# Fitting a nanobody to the UPF0251 protein HNR50_003469

A binder at this site has to cover hydrophobic side chains without stranding the charged groups among them. The target, the bacterial UPF0251 protein HNR50_003469, presents helices on which leucine, isoleucine, valine and aromatic rings lie beside aspartate and arginine, with strands and loops nearby. Burying a nonpolar surface is generally favorable, whereas burying a charge is costly unless a partner replaces the water it loses.

Target sequence: MPRRFKHRNCRHLDGDRNFKPSGIPSRELEKVEMKLDEFEALRLCDYDGLSQIEAGEAMGVSRGTVQRLLLSGRKKIVDVLLHSKELVVHNKVINHEADTGQS

Starting nanobody: DVQLVESGGGLVQPGGSLRLSCAASGFTSRILLTGWFRQAPGKEREFIGAIFRGAEEAYYEVSEKGRFTISRDNSKNTLYLQMNSLRPEDTAVYYCAAITFDDDYNLNGYWGQGTLVTVSS

Predicted structure:
């Protein structure tokens, strides 16, 4: 049976995260929205140093899903840096974490 | 806090090669990616490529494939840019940049001071 997870295990952020260039007001910046699962894949693989397989196990998704999330998230990081945009990570995405285990 | 210092810039003849270095110091364990950018006089800053901490290979801007190679030495916290077959159009200030996560998962960006590369006969 293929591994099919109905939820993703993402570390809960304390509120929304916005990342922008200093000295430019937020209203003047184009926004790039990053999904919470993209952010978590980046954290696990690019910050914590996990393999994509290990990150998939931690997130409850396949390695292939981790790879797609990394590709998407990495492109967004480069876009923000290259074009002086604001990265927005919304913490209001409903995650299928332990609190929703009966779902 | 991360500090980035580029080196290796200078004057080079067309067709020549040059290797730039970017030494990172400070809280380097927090680095998510390190990359190279350049800015020619009167032009917008241009992305060359970057390597993410978890990646084995660098991610390049499509137009820069083939002549430039990014590599890293994690034991020295150093990123390299090998530039081959240089052309006058490659004349620019080359910048190293890094993005970090802090313990609260805030992203922070850092730039080096830049190193000048001049391609001229």
């Amino acid at each position: 049976m293929p591994r099919r997870f109905k939820h993703r295990n993402c570390r809960h952020l304390d509120g929304d995260r916005n990342f922008k260039p200093s000295g430019i007001p937020s209203r003047e910046l184009e926004k790039v929205e990053m999904k919470l699962d993209e952010f978590e894949a980046l954290r696990l693989c690019d910050y914590d140093g996990l393999s994509q397989i290990e990150a998939g196990e931690a997130m409850g998704v396949s390695r292939g899903t981790v790879q797609r999330l990394l590709l998407s998230g990495r492109k967004k990081i480069v876009d923000v840096l290259l074009h002086s945009k604001e990265l927005v990570v919304h913490n209001k995405v409903i995650n299928h974490e332990a609190d929703t285990g009966q779902s | 806090d991360v500090q980035l210092v580029e080196s290796g810039g200078g004057l080079v003849q067309p067709g020549g090669s040059l290797r730039l270095s970017c030494a990172a110091s400070g809280f380097t364990s927090r680095i998510l990616l390190t990359g190279w950018f350049r800015q020619a006089p009167g032009k917008e800053r241009e992305f060359i490529g970057a390597i993410f901490r978890g990646a084995e290979e660098a991610y390049y801007e499509v137009s820069e494939k083939g002549r430039f190679t990014i590599s890293r030495d994690n034991s020295k916290n150093t990123l390299y840019l090998q530039m081959n077959s240089l052309r006058p159009e490659d004349t620019a200030v080359y910048y190293c940049a890094a993005i970090t996560f802090d313990d609260d998962y805030n992203l922070n960006g850092y730039w080096g001071q830049g190193t000048l590369v001049t391609v001229s006969s």

Every gain, loss and neutral effect described here, like every structure, is a computational estimate and not a measurement. Numbering runs sequentially along each chain and follows no antibody scheme. Target residues are always labelled as such, and all others belong to the binder. Each variant is made from, and compared with, the parent sequence, meaning the best design so far.

## CDR1 and its neighboring loops

What does I31→V do? I31, in CDR1, only grazes target D46.

Result: The replacement is predicted to be neutral, and the parent sequence stays. Valine grazes target D46 too, while framework F47 loses contact with target V78. The extra carbon of isoleucine seems to matter little.

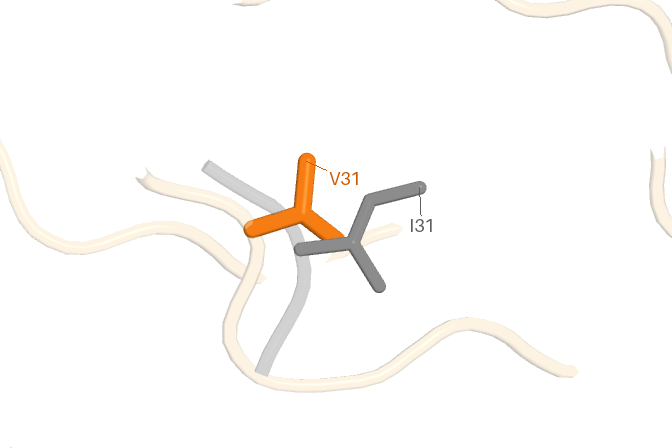
I31→V, with no target residue near enough to draw; close-ups show the old side chain in gray, the new one in orange and target residues in blue. These views use one predicted model apiece and draw its polar contacts as dashes; a bond that most other predictions lack is treated as absent in the text.

How do F52→R, G54→P and F101→Y fare together? In CDR2, F52 lies against target L42, D46, R74, I77 and V78, and the G54 backbone hydrogen-bonds to target D46. In CDR3, F101 meets target F39, R43 and Y47.

Result: This variant is predicted to bind worse and is dropped. It cannot be placed reliably on the target. Arginine brings charge to a largely nonpolar contact and proline lacks a backbone NH, so either could hurt, but the effects of the replacements cannot be separated.

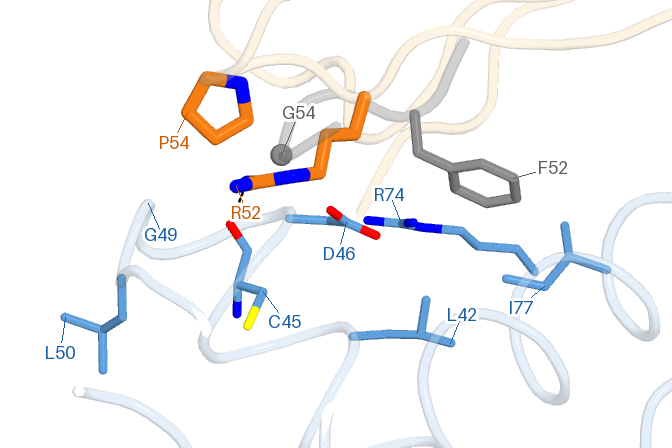
F52→R and G54→P, with target residues including L42, D46, R74 and I77.

What follows from L33→N? This CDR1 leucine rests on target I77.

Result: The replacement is predicted to be deleterious, so leucine stays. No dependable binding arrangement emerges. A polar amide is probably a poor partner for the target's isoleucine side chain, which offers no hydrogen bond.

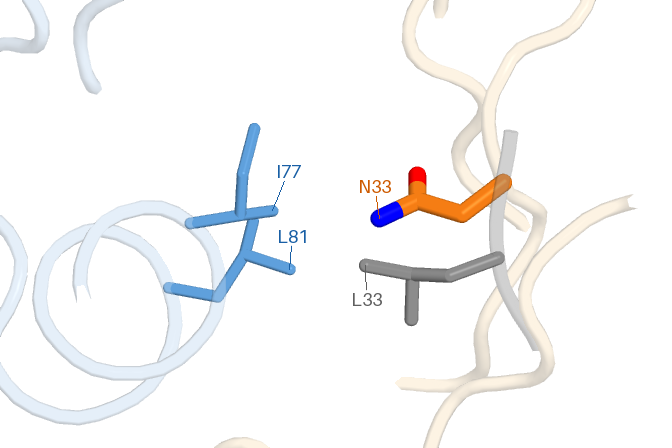
L33→N beside target I77 and L81.

How does L32→Y compare? L32, also in CDR1, leans against target D46.

Result: The variant comes out level in the prediction and is not adopted. Tyrosine hydrogen-bonds to target D46 and lies against target D46, Y47 and I77, but the G54 backbone loses its own bond to that aspartate. The gain and loss may cancel.

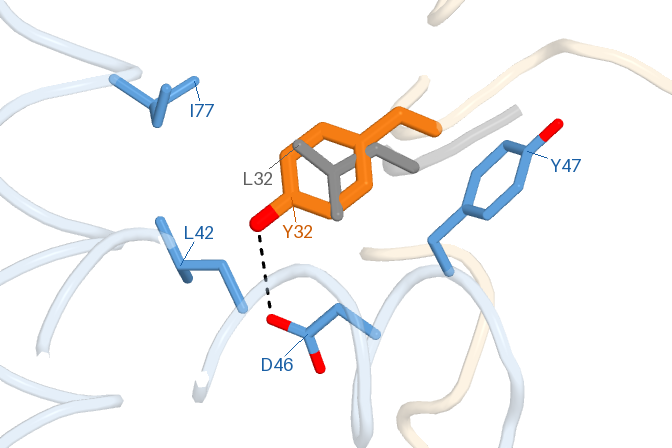
L32→Y among target L42, D46, Y47 and I77.

What happens with R53→N and L107→D? R53, in CDR2, contacts target D46 and hydrogen-bonds to the backbone of target Y47. L107, in CDR3, rests on target F19.

Result: The pair is predicted to diminish binding and is discarded. The modelled complex is too uncertain to show new contacts. Asparagine may be too short to keep the hydrogen bond, and aspartate puts a charge beside a nonpolar ring; either or both could be responsible.

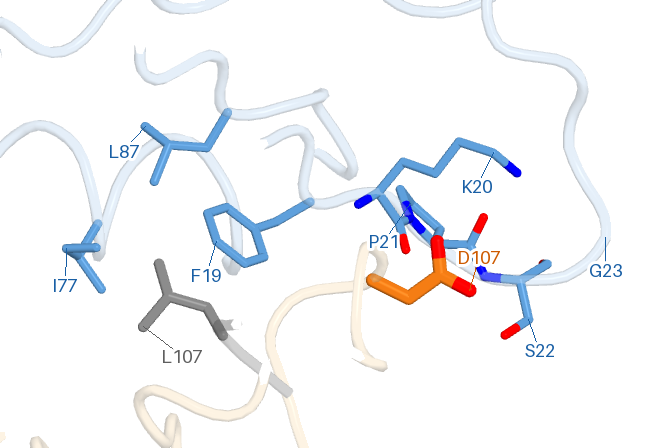
L107→D, overlaid on the parent's pose, near target F19, P21, I77 and L87.

What is the effect of R30→V? This CDR1 arginine lies against target Y47.

Result: The replacement is predicted to be beneficial and enters the parent sequence. Valine keeps the contact with target Y47. Elsewhere, Y59 in CDR2 reaches target K75, while F47 loses target L82. A compact nonpolar group may serve against the ring at less cost than a flexible, charged one.

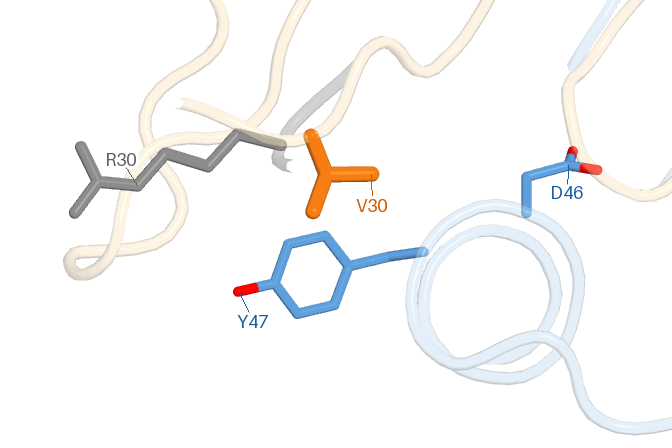
R30→V next to target D46 and Y47.

## CDR2 and CDR3 along the target helices

What does a ring hydroxyl, F52→Y, change? In the new parent sequence, F52 contacts target D46, R74, I77 and V78.

Result: The variant is expected to be a much weaker binder, and phenylalanine stays. No trustworthy placement is found. The hydroxyl may lack room or a hydrogen-bond partner, which would imply a closely fitted site.

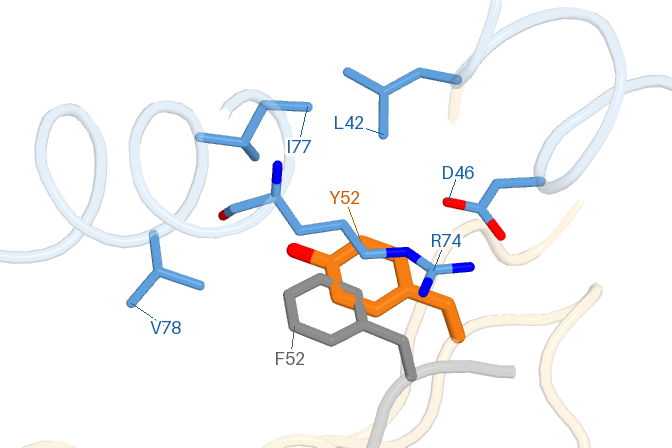
F52→Y among target L42, D46, R74, I77 and V78.

How does F52→E fare? A carboxylate replaces the ring that sits against target D46, R74, I77 and V78.

Result: It comes out far behind in the prediction and is set aside, with its position on the target unresolved. Glutamate could in principle pair with target R74, but it would probably also face repulsion from target D46 and leave the nonpolar neighbors poorly covered.

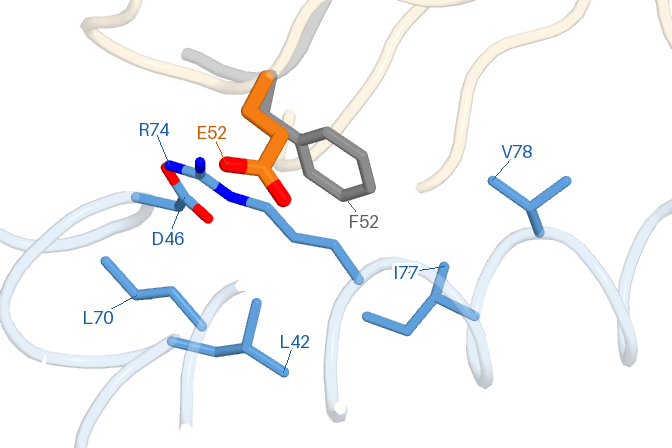
F52→E, overlaid on the parent's pose, with target L42, D46, L70, R74, I77 and V78.

What comes of F52→G with N108→Y? F52 has the same helical contacts, while N108, in CDR3, just brushes target F19.

Result: The pair is predicted to be strongly deleterious and is not kept. There is no reliable complex to inspect. Removing the ring probably leaves a gap, consistent with the other replacements at position 52, although the part played by Y108 is unknown.

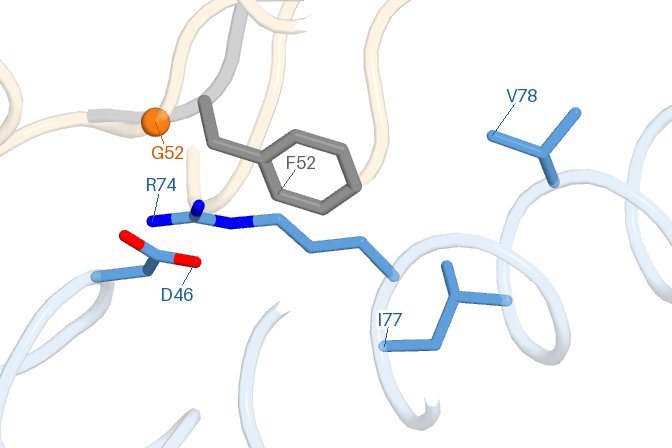
F52→G with target D46, R74, I77 and V78.

What do V30→F and Y105→L do together? V30 touches target Y47, and Y105, in CDR3, lies against target R17, R43 and Y47.

Result: The variant is predicted to bind worse, leaving the parent sequence unchanged. F30 still meets target Y47, and L105 contacts target F39, R43 and Y47. However, R53 loses its hydrogen bond to the target Y47 backbone, and Y59 loses target K75. Extra bulk at 30 or loss of the ring at 105 may shift the binder enough to disturb CDR2.

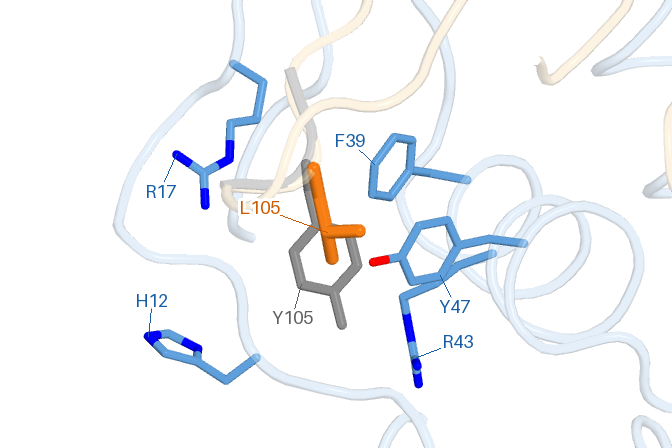
Y105→L among target H12, R17, F39, R43 and Y47.

How do F52→L and Y110→N compare with the parent sequence? F52 sits against target D46, R74, I77 and V78, whereas Y110, in CDR3, makes no consistent contact.

Result: They are predicted to diminish binding sharply, and neither is retained. The binding geometry is uncertain. Leucine is nonpolar but may not fill the space as a flat ring does; an indirect effect of N110 on the loop is also possible.

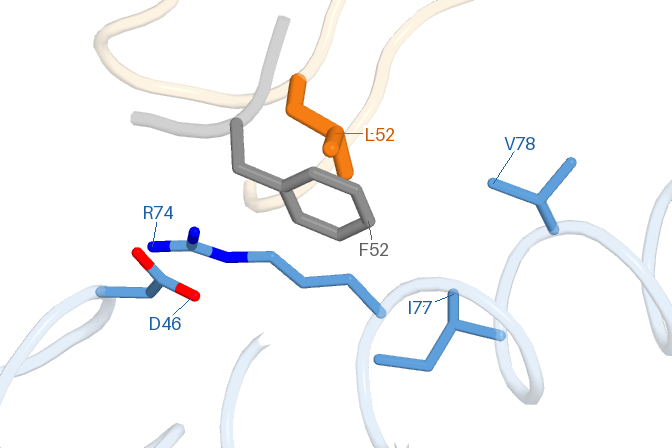
F52→L beside target D46, R74, I77 and V78.

What does L107→F do? The CDR3 leucine contacts target F19, on a strand.

Result: The replacement is predicted to be neutral, so leucine remains. Phenylalanine reaches target F19, F39, I77 and L87, and Y105 gains target F39. The position evidently has room for a ring in the model, but the contacts do not explain why wider coverage brings no advantage.

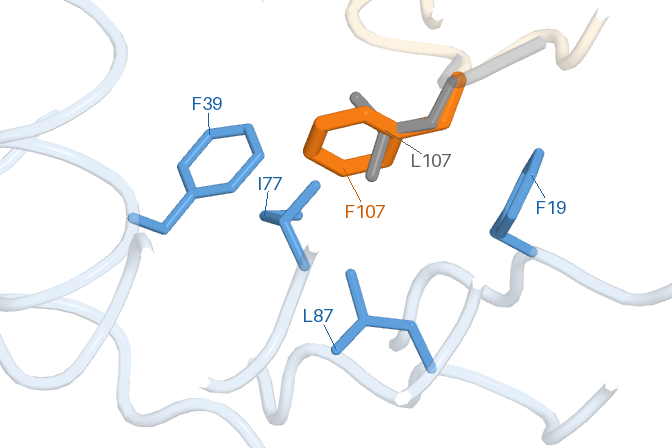
L107→F with target F19, F39, I77 and L87.

What happens with G54→I? This CDR2 glycine hydrogen-bonds to target D46 through its backbone.

Result: The variant is predicted to bind far worse and is dropped. It finds no convincing position on the target. Glycine probably permits a close approach or a backbone shape that larger residues cannot, which also fits the earlier variant containing proline here.

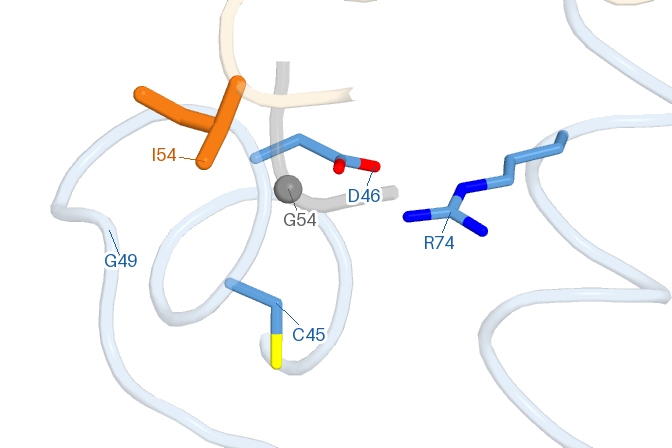
G54→I near target C45, D46, G49 and R74.

## Around the junction of CDR1 and CDR3

What is the effect of L33→V with G109→A? L33 rests on target I77, and G109, in CDR3, skims target F19.

Result: The pair is predicted to boost binding, and both enter the parent sequence. V33 now touches target I77 only lightly, as A109 does target L81. F47 regains target L82, and Y105 gains target F39. These small nonpolar changes may help the surrounding surface settle, but neither can be credited alone.

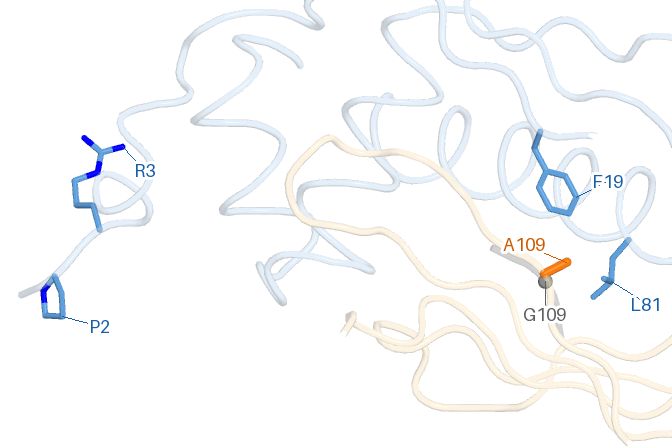
G109→A with target P2, R3, F19 and L81.

How do L32→H, F52→N and N106→W fare? L32 contacts target D46, and F52 contacts target D46, R74, I77 and V78. N106, in CDR3, has no regular partner on the target.

Result: The variant is expected to be a far weaker binder and is discarded. Its contacts cannot be assigned with confidence. Given the single replacements at 52, loss of phenylalanine is the likeliest cause, though the other changes may contribute.

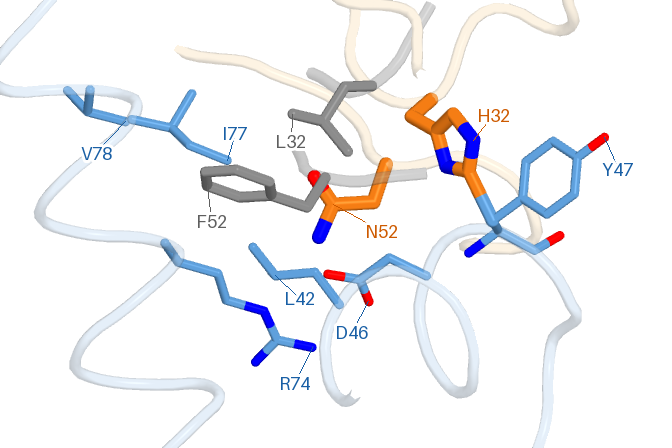
F52→N and L32→H among target L42, D46, Y47, R74, I77 and V78.

What follows from T34→M, F101→M and D103→P? T34, in CDR1, makes no sustained contact with the target. In CDR3, F101 lies against target F39, R43 and Y47, and D103 hydrogen-bonds to target Y47.

Result: This variant comes out ahead in the prediction and becomes the parent sequence. M34 still makes no sustained contact, M101 keeps target F39 and Y47, and P103 merely brushes target Y47. Meanwhile, L32 gains target Y47, R53 hydrogen-bonds to the target D46 backbone, and I99 reaches target F19. Proline may stiffen CDR3, or either methionine may improve the fit; their contributions are not isolated.

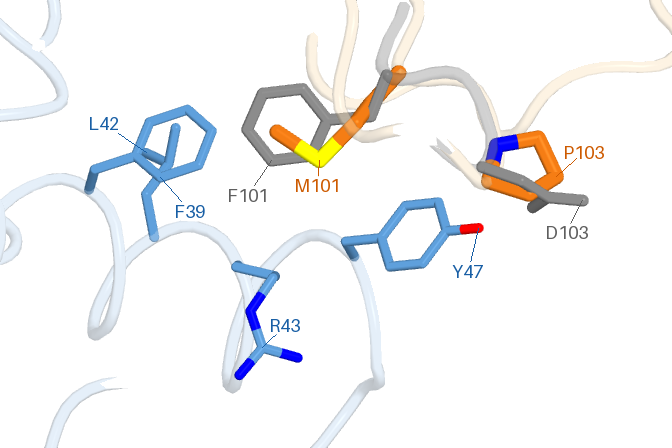
F101→M and D103→P beside target F39, L42, R43 and Y47.

What does N108→S change? This CDR3 asparagine makes only glancing contact with target F19.

Result: The replacement is predicted to be neutral and is not carried forward. Serine has no persistent contact, suggesting that the light touch of asparagine contributes little.

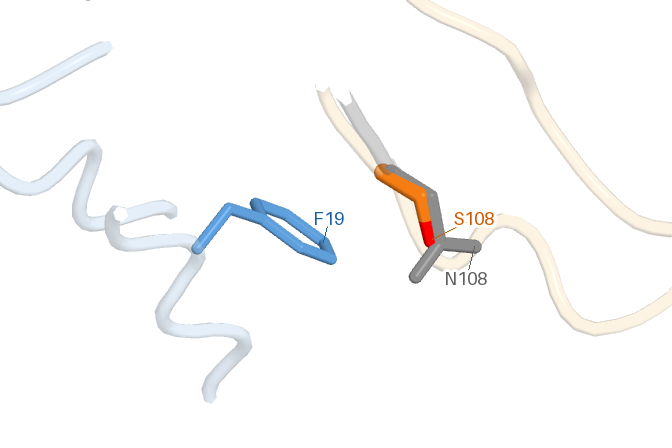
N108→S near target F19.

## What the target wants from a binder

The best design overall carries R30→V, L33→V, T34→M, F101→M, D103→P and G109→A. It is predicted to bind far better than the starting nanobody, and its interface is modelled with confidence.

Final sequence: DVQLVESGGGLVQPGGSLRLSCAASGFTSVILVMGWFRQAPGKEREFIGAIFRGAEEAYYEVSEKGRFTISRDNSKNTLYLQMNSLRPEDTAVYYCAAITMDPDYNLNAYWGQGTLVTVSS

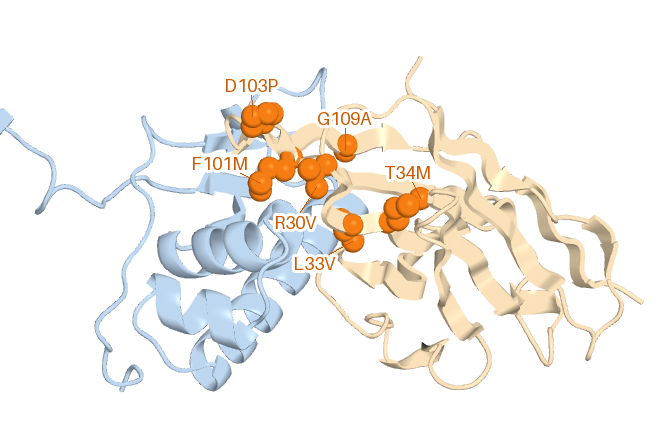
The whole final complex, with the target pale blue, the binder pale orange and side chains that differ from the start as orange spheres.

The predictions most clearly favor phenylalanine at 52, against target L42, D46, R74, I77 and V78, and glycine at 54, with its backbone bonded to target D46. Between them, R53 bonds to the backbone of target D46 and Y47, although it is never replaced alone.

Around this center, the favored design is mostly nonpolar. V30, L32 and M101 surround target Y47, while I99, L107 and A109 cover target F19. Framework F37, R45, F47 and W111, none of them varied, together meet target V78, L81 and L82. CDR3 adds hydrogen bonds, from Y105 to target R11 and R43 and from the D104 backbone to target R17.

The predictions argue against any of the tested substitutes for F52, even tyrosine, against bulk at 54 and against a polar amide at 33. Less certainly, they disfavor a negative charge at 107. They favor keeping CDR2 intact while adjusting CDR1 and CDR3 with modest nonpolar residues, and larger rings that simply add contacts at 32 or 107 bring no predicted gain.